Side-chain preferences of a minibinder against a bacterial corrinoid adenosyltransferase

A phenylalanine, its aromatic ring presented by a loop, is the most distinctive residue of this site on bacterial corrinoid adenosyltransferase. The site also includes a terminal tryptophan and a helical surface bearing several arginines and aspartates. The binder is an 83-residue protein with four helices. All structures and changes in binding described here are computed predictions, and none has been measured.

Target sequence: MKIYTRKGDTGETGLIGGTRVPKSALRVEACGEVDELSAVLGWIVTKLTDESIRQDLLQIQRDLFAVGAQLADPRSGSGTGPTGHVEQKPVPDPDRGAEKAGLTEGRVRELEGMIDRCDTALSPLRAFILPGGSEGGALFHLARAVCRRAERRMVALSLDEPLSPLLIPYMNRLSDLLFTLARAVNREAGVEEIPW

Starting binder sequence: SSGVRYSKEEAVEFIKLEAEEFNMMSALARELAGISKEEAVEDLEEVVISAGVGPYTPEEIREVSEKIFEAVEEERQRRLRAQ

Predicted complex (target, then binder):
């Protein structure tokens, strides 16, 4: 039985950029950002009536669990460690539910497909737009901003440690999808996007 | 930055940064891929005006827009290589 020891609560996190910070602190920050993003998506799910989008977001939350699991394992991106996660296709194990811990290249392509399908109904962009609109549109813009913050934390971590090559591309593509979904939801709600 | 006139070089960097931050760079890369460079640059002039980096002459708007088109085209090429 192990109670949380609070070693991570010591405040040993230094200033980023000019002061060295422990690698575990950068990793914990990245995990926390991904967890926050998943929570925002969960909030959006409670507001949606479109079952197809709800199921897509639930699958993205499962992807984010896999991202978080890979971030939590400091050996996941090295490819030189005994259990590196460079291979994103786990061997099936009947005792562990299939495929739940893996992020695959196919998931990035699925995000791209979702973007492409949404784009068919959207007007071209002719201005910078304010993040907002309908409640769903505003929430998707919030998720987009959180997703970009999570990506920045992963980039910072990647400067000190190798990451699985799928993580940053996945987050980058996800933020594009969330932008596109915000626009699509506003269009479906009949809410005009407001230029800067 | 409201009402502040940027140099043309500063405007290009500001627009690139903001387009990346708001996910517009990838959206523009997808939208402008199927049209001519001349049409794309004309469309981008509206984006440049909306960014509030001027005031600029029409010639200056065009010049900034052509630089932004180059950035959009670079993004499109990155996405093609990633496929």
């Amino acid at each position: 039985m192990k109670i949380y020891t609070r070693k991570g609560d010591t405040g040993e996190t230094g200033l980023i950029g000019g002061t060295r910070v422990p690698k575990s602190a950068l990793r914990v920050e990245a995990c926390g950002e991904v967890d926050e993003l998943s929570a925002v998506l969960g909030w959006i799910v409670t507001k949606l009536t479109d079952e197809s989008i709800r199921q897509d977001l639930l699958q993205i939350q499962r992807d984010l669990f896999a991202v978080g699991a890979q971030l939590a394992d400091p050996r996941s991106g090295s490819g030189t460690g005994p259990t590196g996660h460079v291979e994103q296709k786990p061997v099936p194990d009947p005792d562990r539910g299939a495929e739940k811990a893996g992020l695959t290249e196919g998931r990035v392509r699925e995000l791209e497909g979702m973007i492409d399908r949404c784009d068919t109904a959207l007007s071209p962009l002719r201005a910078f737009i304010l993040p907002g609109g309908s409640e769903g549109g505003a929430l998707f813009h919030l998720a987009r901003a959180v997703c970009r913050r999570a990506e920045r934390r992963m980039v910072a971590l990647s400067l000190d440690e190798p990451l699985s090559p799928l993580l940053i591309p996945y987050m980058n593509r996800l933020s594009d999808l969330l932008f596109t979904l915000a626009r699509a939801v506003n269009r479906e709600a009949g809410v005009e996007e407001i230029p800067w | 930055s409201s009402g502040v006139r940027y140099s043309k070089e500063e405007a290009v960097e500001f627009i690139k940064l903001e387009a990346e931050e708001f996910n517009m760079m990838s959206a523009l890369a997808r939208e402008l891929a199927g049209i001519s460079k001349e049409e794309a640059v004309e469309d981008l002039e509206e984006v440049v005006i909306s960014a509030g980096v001027g005031p600029y002459t029409p010639e200056e708007i065009r010049e900034v827009s052509e630089k932004i088109f180059e950035a959009v085209e670079e993004e499109r090429q990155r996405r093609l290589r990633a496929q």

Each design is made from, and compared with, the best one up to that point, called the reference. The starting binder is the first reference.

1. F22T+G52P alters binder Phe22, which lies in helix 1 against target Pro131 and Trp196, and binder Gly52, a loop residue with no consistent target contact. Should the pair be adopted, the target is predicted to be held far more weakly, and the reference stands. No reliable bound arrangement emerges. A β-branched threonine may suit the end of the helix poorly, or proline may distort the loop, but the two effects cannot be separated.

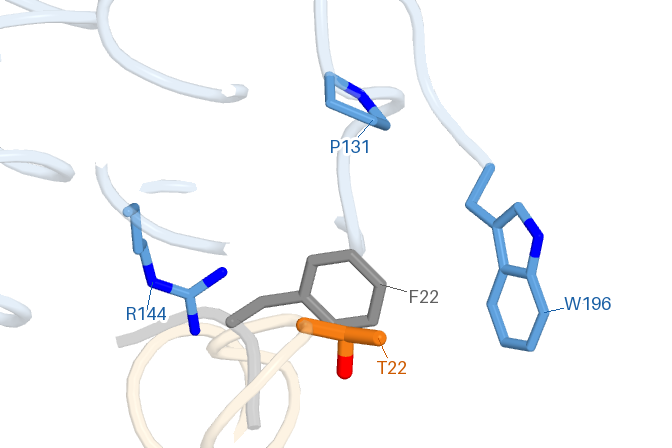
F22T is shown near target Pro131, Arg144 and Trp196, with the old side chain gray, the new one orange and target residues blue. These views use one predicted model apiece and draw its polar contacts as dashes; the text goes by what most predictions agree on, which may be fewer bonds.

2. D43I replaces an aspartate in binder helix 3 that rests against target Arg126 and forms a salt bridge with it. Against the target, D43I makes for a far better predicted binder, and it becomes the reference. Ile43 still lies against Arg126 without the charge pairing, while binder Glu21 loses its salt bridge to target Arg148. Isoleucine probably covers the aliphatic stem of the arginine better, and it is generally more compatible with a helix than aspartate.

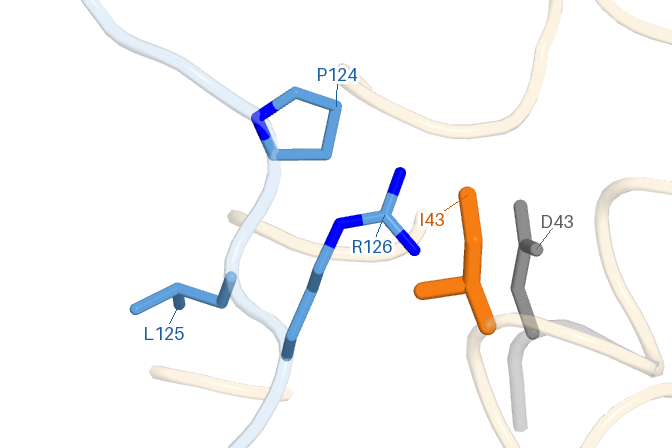
D43I is shown beside target Pro124, Leu125 and Arg126.

3. V47Y enlarges a valine in binder helix 3 that contacts target Arg126 and Phe128 and shares a main-chain hydrogen bond with Arg126. The variant is predicted to lower affinity greatly and is set aside. Its placement on the target is uncertain. Because the two backbones approach closely here, there is probably too little room for a tyrosine ring.

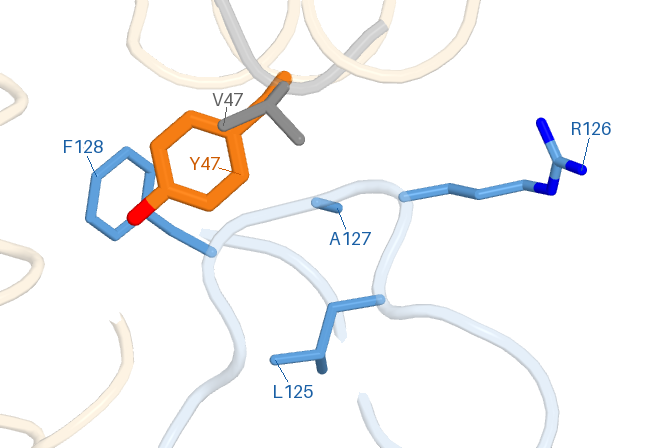
V47Y is overlaid on the reference pose, with target Leu125, Arg126, Ala127 and Phe128.

4. S50M changes a serine in binder helix 3 that touches target Ala127 and hydrogen-bonds to the backbone of target Phe128. With this mutation the target is expected to be held much more weakly, so serine stays. The model yields no dependable complex. Methionine lacks the hydroxyl and is considerably longer, so it likely both forfeits the hydrogen bond and crowds the target loop.

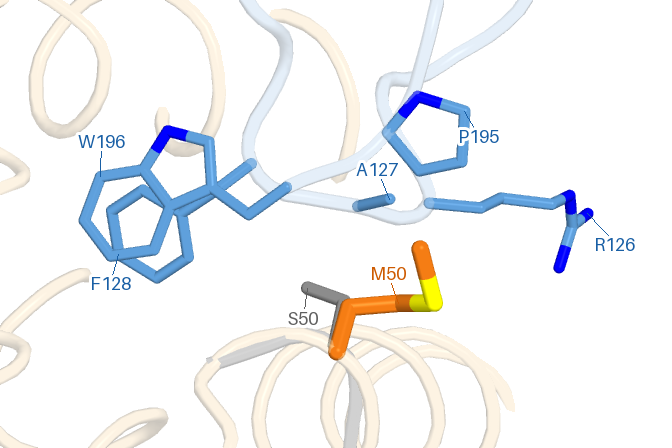
S50M is superimposed on the reference pose, among target Arg126, Ala127, Phe128, Pro195 and Trp196.

5. A19L extends an alanine in binder helix 1 that sits against target Phe128. The mutation makes for a better binder in the prediction and joins D43I in the reference. Leu19 contacts the same ring, and the salt bridge between binder Glu21 and target Arg148 returns. The larger aliphatic side chain plausibly buries more of the phenylalanine while remaining well suited to a helix.

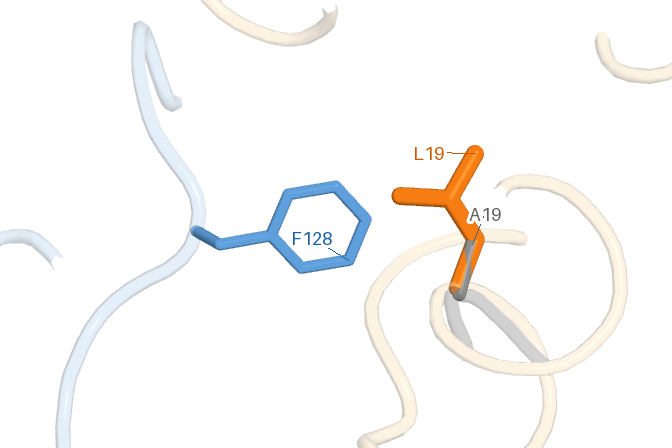
A19L is shown next to target Phe128.

6. M24I+E31Y modifies binder helix 2. Met24 lies against target Leu125, Phe128 and Phe179. Glu31 touches target Pro124, hydrogen-bonds to the Leu125 backbone and pairs with Arg183, although it is also near the like charge of target Asp119. This variant is computed to be strongly affinity-lowering and is not retained. With no trustworthy bound structure, the cause is open: branching at position 24, aromatic bulk at position 31, or both could disturb the fit.

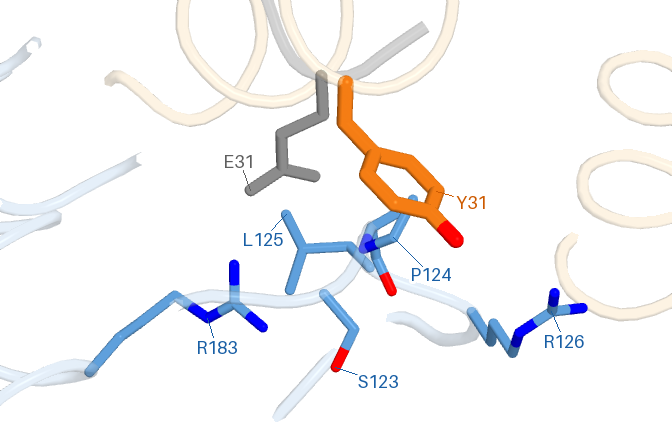
E31Y is laid onto the reference pose, with target Ser123, Pro124, Leu125, Arg126 and Arg183.

7. I15K substitutes lysine for an isoleucine in binder helix 1 that contacts target Phe128. Should it be adopted, the predicted hold on the target will be far weaker, and the reference is unchanged. The binder takes up no well-defined position. A likely explanation is that a charged group is costly to bury in the nonpolar surroundings of the ring.

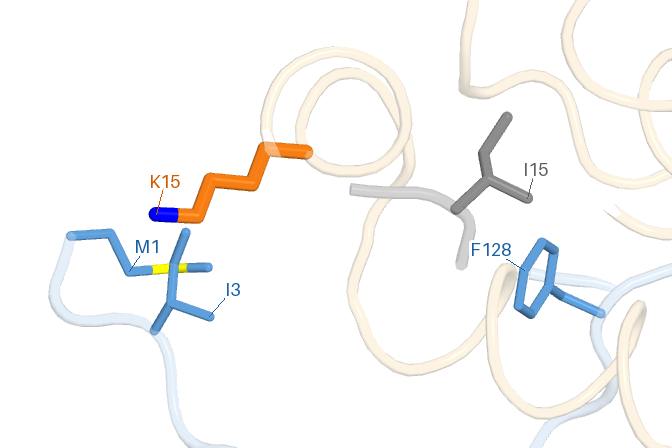
I15K is overlaid on the reference pose, near target Met1, Ile3 and Phe128.

8. V4R+E20D combines a change at binder Val4, a loop residue without lasting target contact, with one at Glu20 in helix 1, whose backbone hydrogen-bonds to target Arg148. Against the target, the pair makes for essentially unchanged predicted binding and is not carried forward. Arg4 likewise finds no stable partner, while Asp20 keeps the backbone bond and adds a salt bridge to Arg148. The new ion pair may gain little over interaction with water, or the two mutations may offset each other.

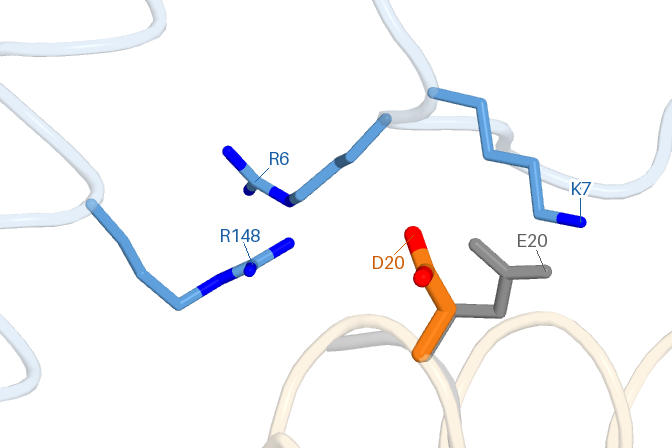
E20D is shown with target Arg6, Lys7 and Arg148.

9. R30E+V47R reverses one charge and introduces another. Binder Arg30, in helix 2, leans on target Ile115, forms a salt bridge with Asp119 and hydrogen-bonds to Thr180, while binder Val47 adjoins target Arg126 and Phe128. The variant is classed as sharply lowering predicted affinity and is dropped. No convincing binding mode is found. Each mutation could set like charges together, Glu30 facing target Asp119 and Arg47 facing target Arg126, and arginine may also be too large for position 47. Neither can be singled out.

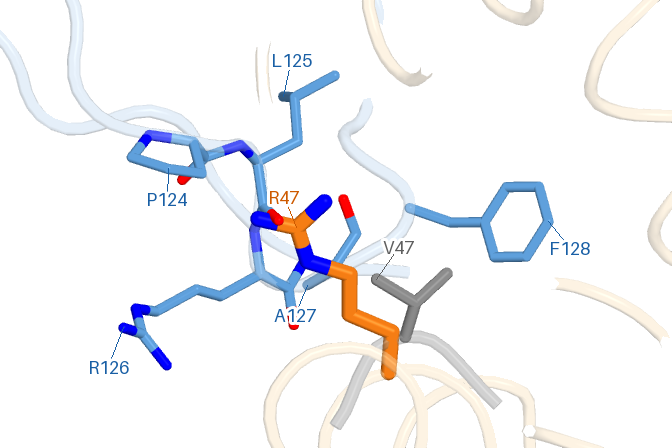
V47R is placed on the reference pose, beside target Pro124, Leu125, Arg126, Ala127 and Phe128.

10. F22Q+E31Q introduces two glutamines. In the reference, binder Phe22 contacts target Trp196, and binder Glu31 engages target Pro124, the Leu125 backbone and Arg183 while lying near Asp119. With both adopted, the target is predicted to be held more tightly, and this design becomes the reference. Gln22 only grazes target Arg144 and Phe179. Gln31 keeps the hydrogen bond and lies against both Pro124 and Leu125, but the Arg183 salt bridge is gone, as is that between binder Glu21 and target Arg152. Relief of repulsion from Asp119 may contribute, although neither mutation is tested alone. An aromatic ring at position 22 is evidently dispensable in this combination.

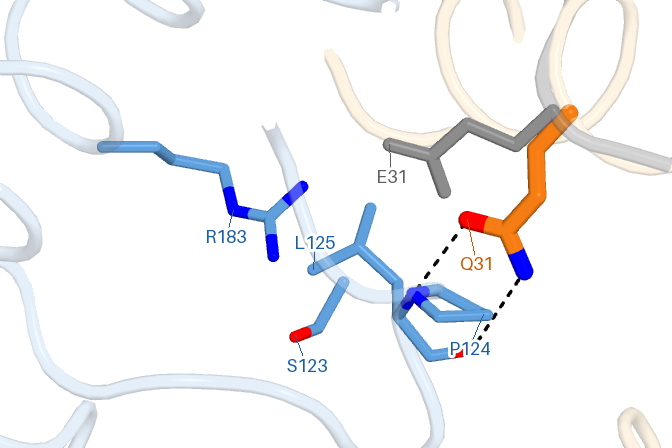
E31Q is shown with target Ser123, Pro124, Leu125 and Arg183.

11. M24Y puts a ring in place of the binder methionine that contacts target Leu125, Phe128 and Phe179. In the model it makes for a far worse binder, and methionine is kept. Tyr24 retains those neighbours and adds a hydrogen bond to the backbone of target Ile129, but binder Glu21 loses its backbone bond to target Arg144 and its salt bridge to Arg148. The rigid ring may fit only by shifting the binder, at a cost that the added bond does not repay.

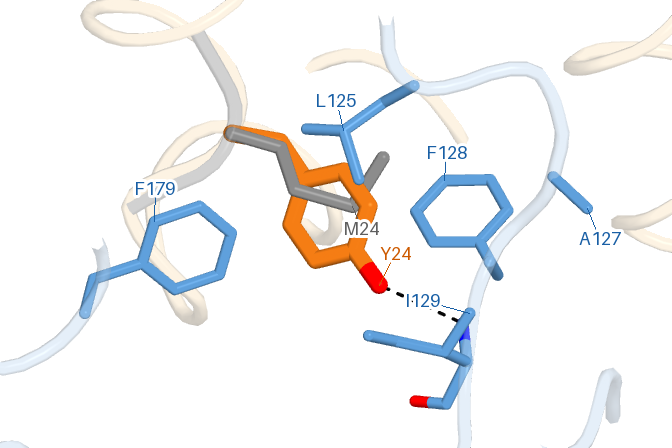
M24Y is shown among target Leu125, Ala127, Phe128, Ile129 and Phe179.

12. E21Y+R30K alters two charged binder residues. Glu21, in helix 1, bonds through its backbone to target Arg144 and Arg148 and also pairs with the charge of Arg148, while Arg30 contacts target Ile115 and Asp119. The variant is predicted to be affinity-lowering, so the reference remains. Tyr21 preserves only the backbone bond to Arg144. Lys30 stays against Ile115 but moves its salt bridge to target Asp116. Either the lost hold on Arg148 or the exchange of aspartate partners could account for the decline.

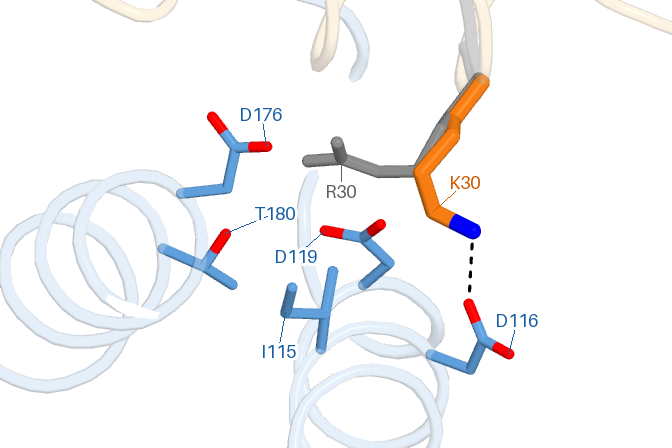
R30K is shown with target Ile115, Asp116, Asp119, Asp176 and Thr180.

13. Q31F replaces the binder glutamine that lies along target Pro124 and Leu125 and hydrogen-bonds to the backbone of the latter. Should Q31F be adopted, the target is expected to be held far more weakly, so glutamine is retained. The complex cannot be modelled with confidence. A phenylalanine side chain cannot make that hydrogen bond, and its bulk may not fit beside the loop, a reading consistent with the design containing E31Y.

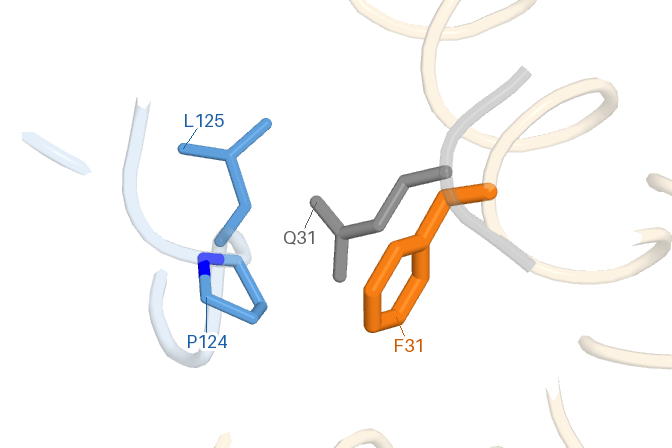
Q31F is superimposed on the reference pose, next to target Pro124 and Leu125.

14. I68F changes an isoleucine in binder helix 4 that has no persistent contact with the target. It makes for a much worse predicted binder and is not taken up. Phe68 does not engage the target either, so the contacts do not explain the result. Disturbed packing among the binder's own helices is one possibility.

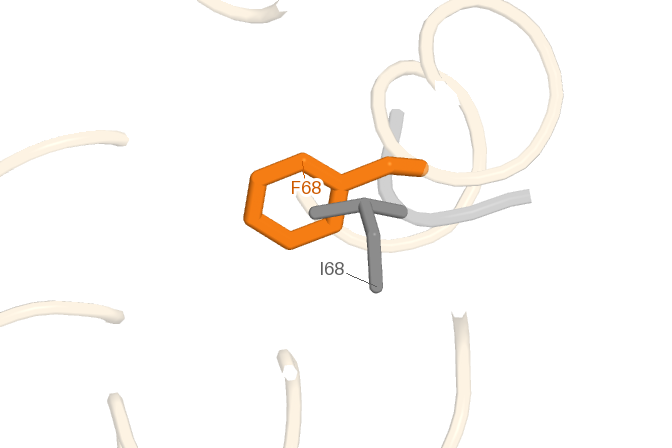
I68F is shown with no target residue near enough to be drawn.

15. M24V shortens the binder side chain that reaches target Leu125, Phe128 and Phe179. The variant is computed to lower affinity greatly, and the reference stands. Val24 still touches Leu125 and Phe179 but no longer Phe128, and binder Glu21 loses its salt bridge to target Arg148. Together with the isoleucine and tyrosine designs, this suggests that the pocket suits a long, flexible, unbranched side chain.

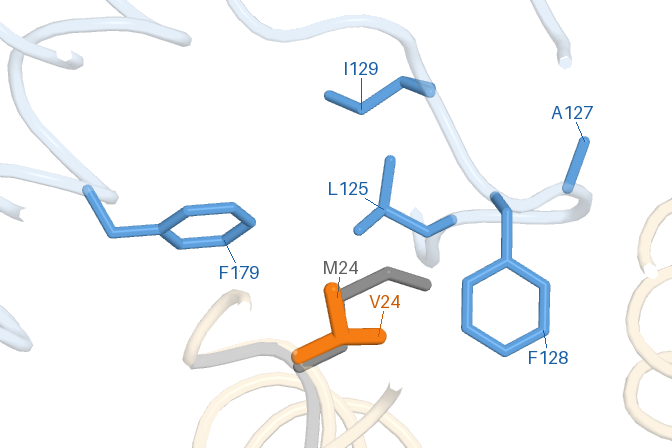
M24V is shown among target Leu125, Ala127, Phe128, Ile129 and Phe179.

16. E21D removes a methylene from binder Glu21, which makes backbone hydrogen bonds to target Arg144 and Arg148 and a salt bridge to Arg148. With this mutation the target is predicted to be held about equally tightly, and the reference is not replaced. Asp21 keeps the backbone bonds but lacks the salt bridge. That ion pair therefore appears to contribute little, in agreement with its loss in the D43I design.

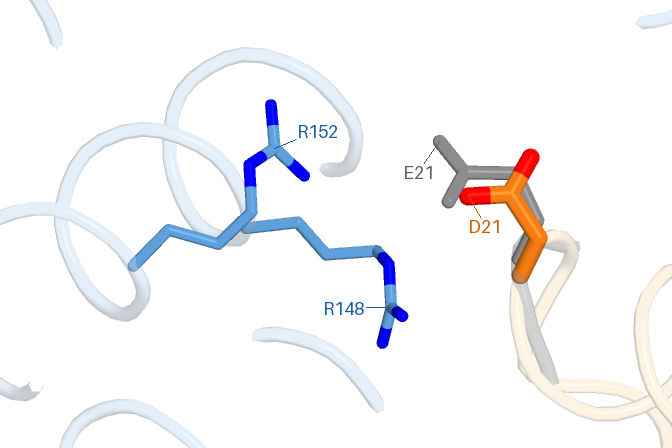
E21D is shown beside target Arg148 and Arg152.

The best design overall is design 10, which carries A19L+F22Q+E31Q+D43I. It is predicted to bind far better than the starting binder, and its interface is modelled with confidence.

Final binder sequence: SSGVRYSKEEAVEFIKLELEEQNMMSALARQLAGISKEEAVEILEEVVISAGVGPYTPEEIREVSEKIFEAVEEERQRRLRAQ

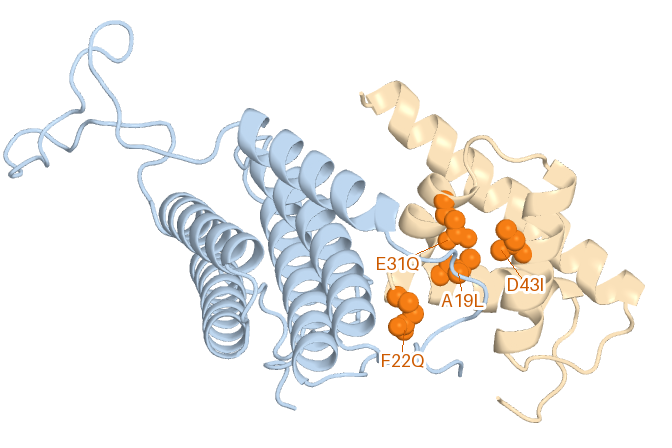
The whole final complex is shown with the target pale blue, the binder pale orange and the side chains of A19L+F22Q+E31Q+D43I as orange spheres.

The predictions favor a closely fitted, largely nonpolar surface around the target loop from Pro124 to Phe128. Binder Ile15, Leu19, Met24, Val47 and Ala51 surround Phe128, and Ile43 lies along target Arg126. Size and shape matter at these positions: leucine is preferred to alanine at 19, the compact valine to larger residues at 47, and methionine to branched or aromatic residues at 24. The backbone of the same loop is met by neutral polar side chains, a small serine at binder position 50 and a glutamine at 31, the latter supported only in combination with Gln22.

On the target's helices, the favored design keeps binder Arg30 opposite Asp119 and the backbone of binder residues 20 and 21 against the arginines, with either acidic side chain tolerated at those two positions. Binder Asn23 hydrogen-bonds to target Arg144, Ser175 and Asp176, binder Ser26 and Arg79 also engage Asp176, and binder Phe14 and Glu18 lie against target Trp196, although none of these is tested by mutation.

The predictions disfavor a positive charge at binder position 15, aromatic rings at 24, 31 and 47, a long side chain at 50, and phenylalanine at 68, away from the interface. An additional salt bridge or hydrogen bond does not by itself improve predicted binding, which appears to depend more on how well each side chain fits its space.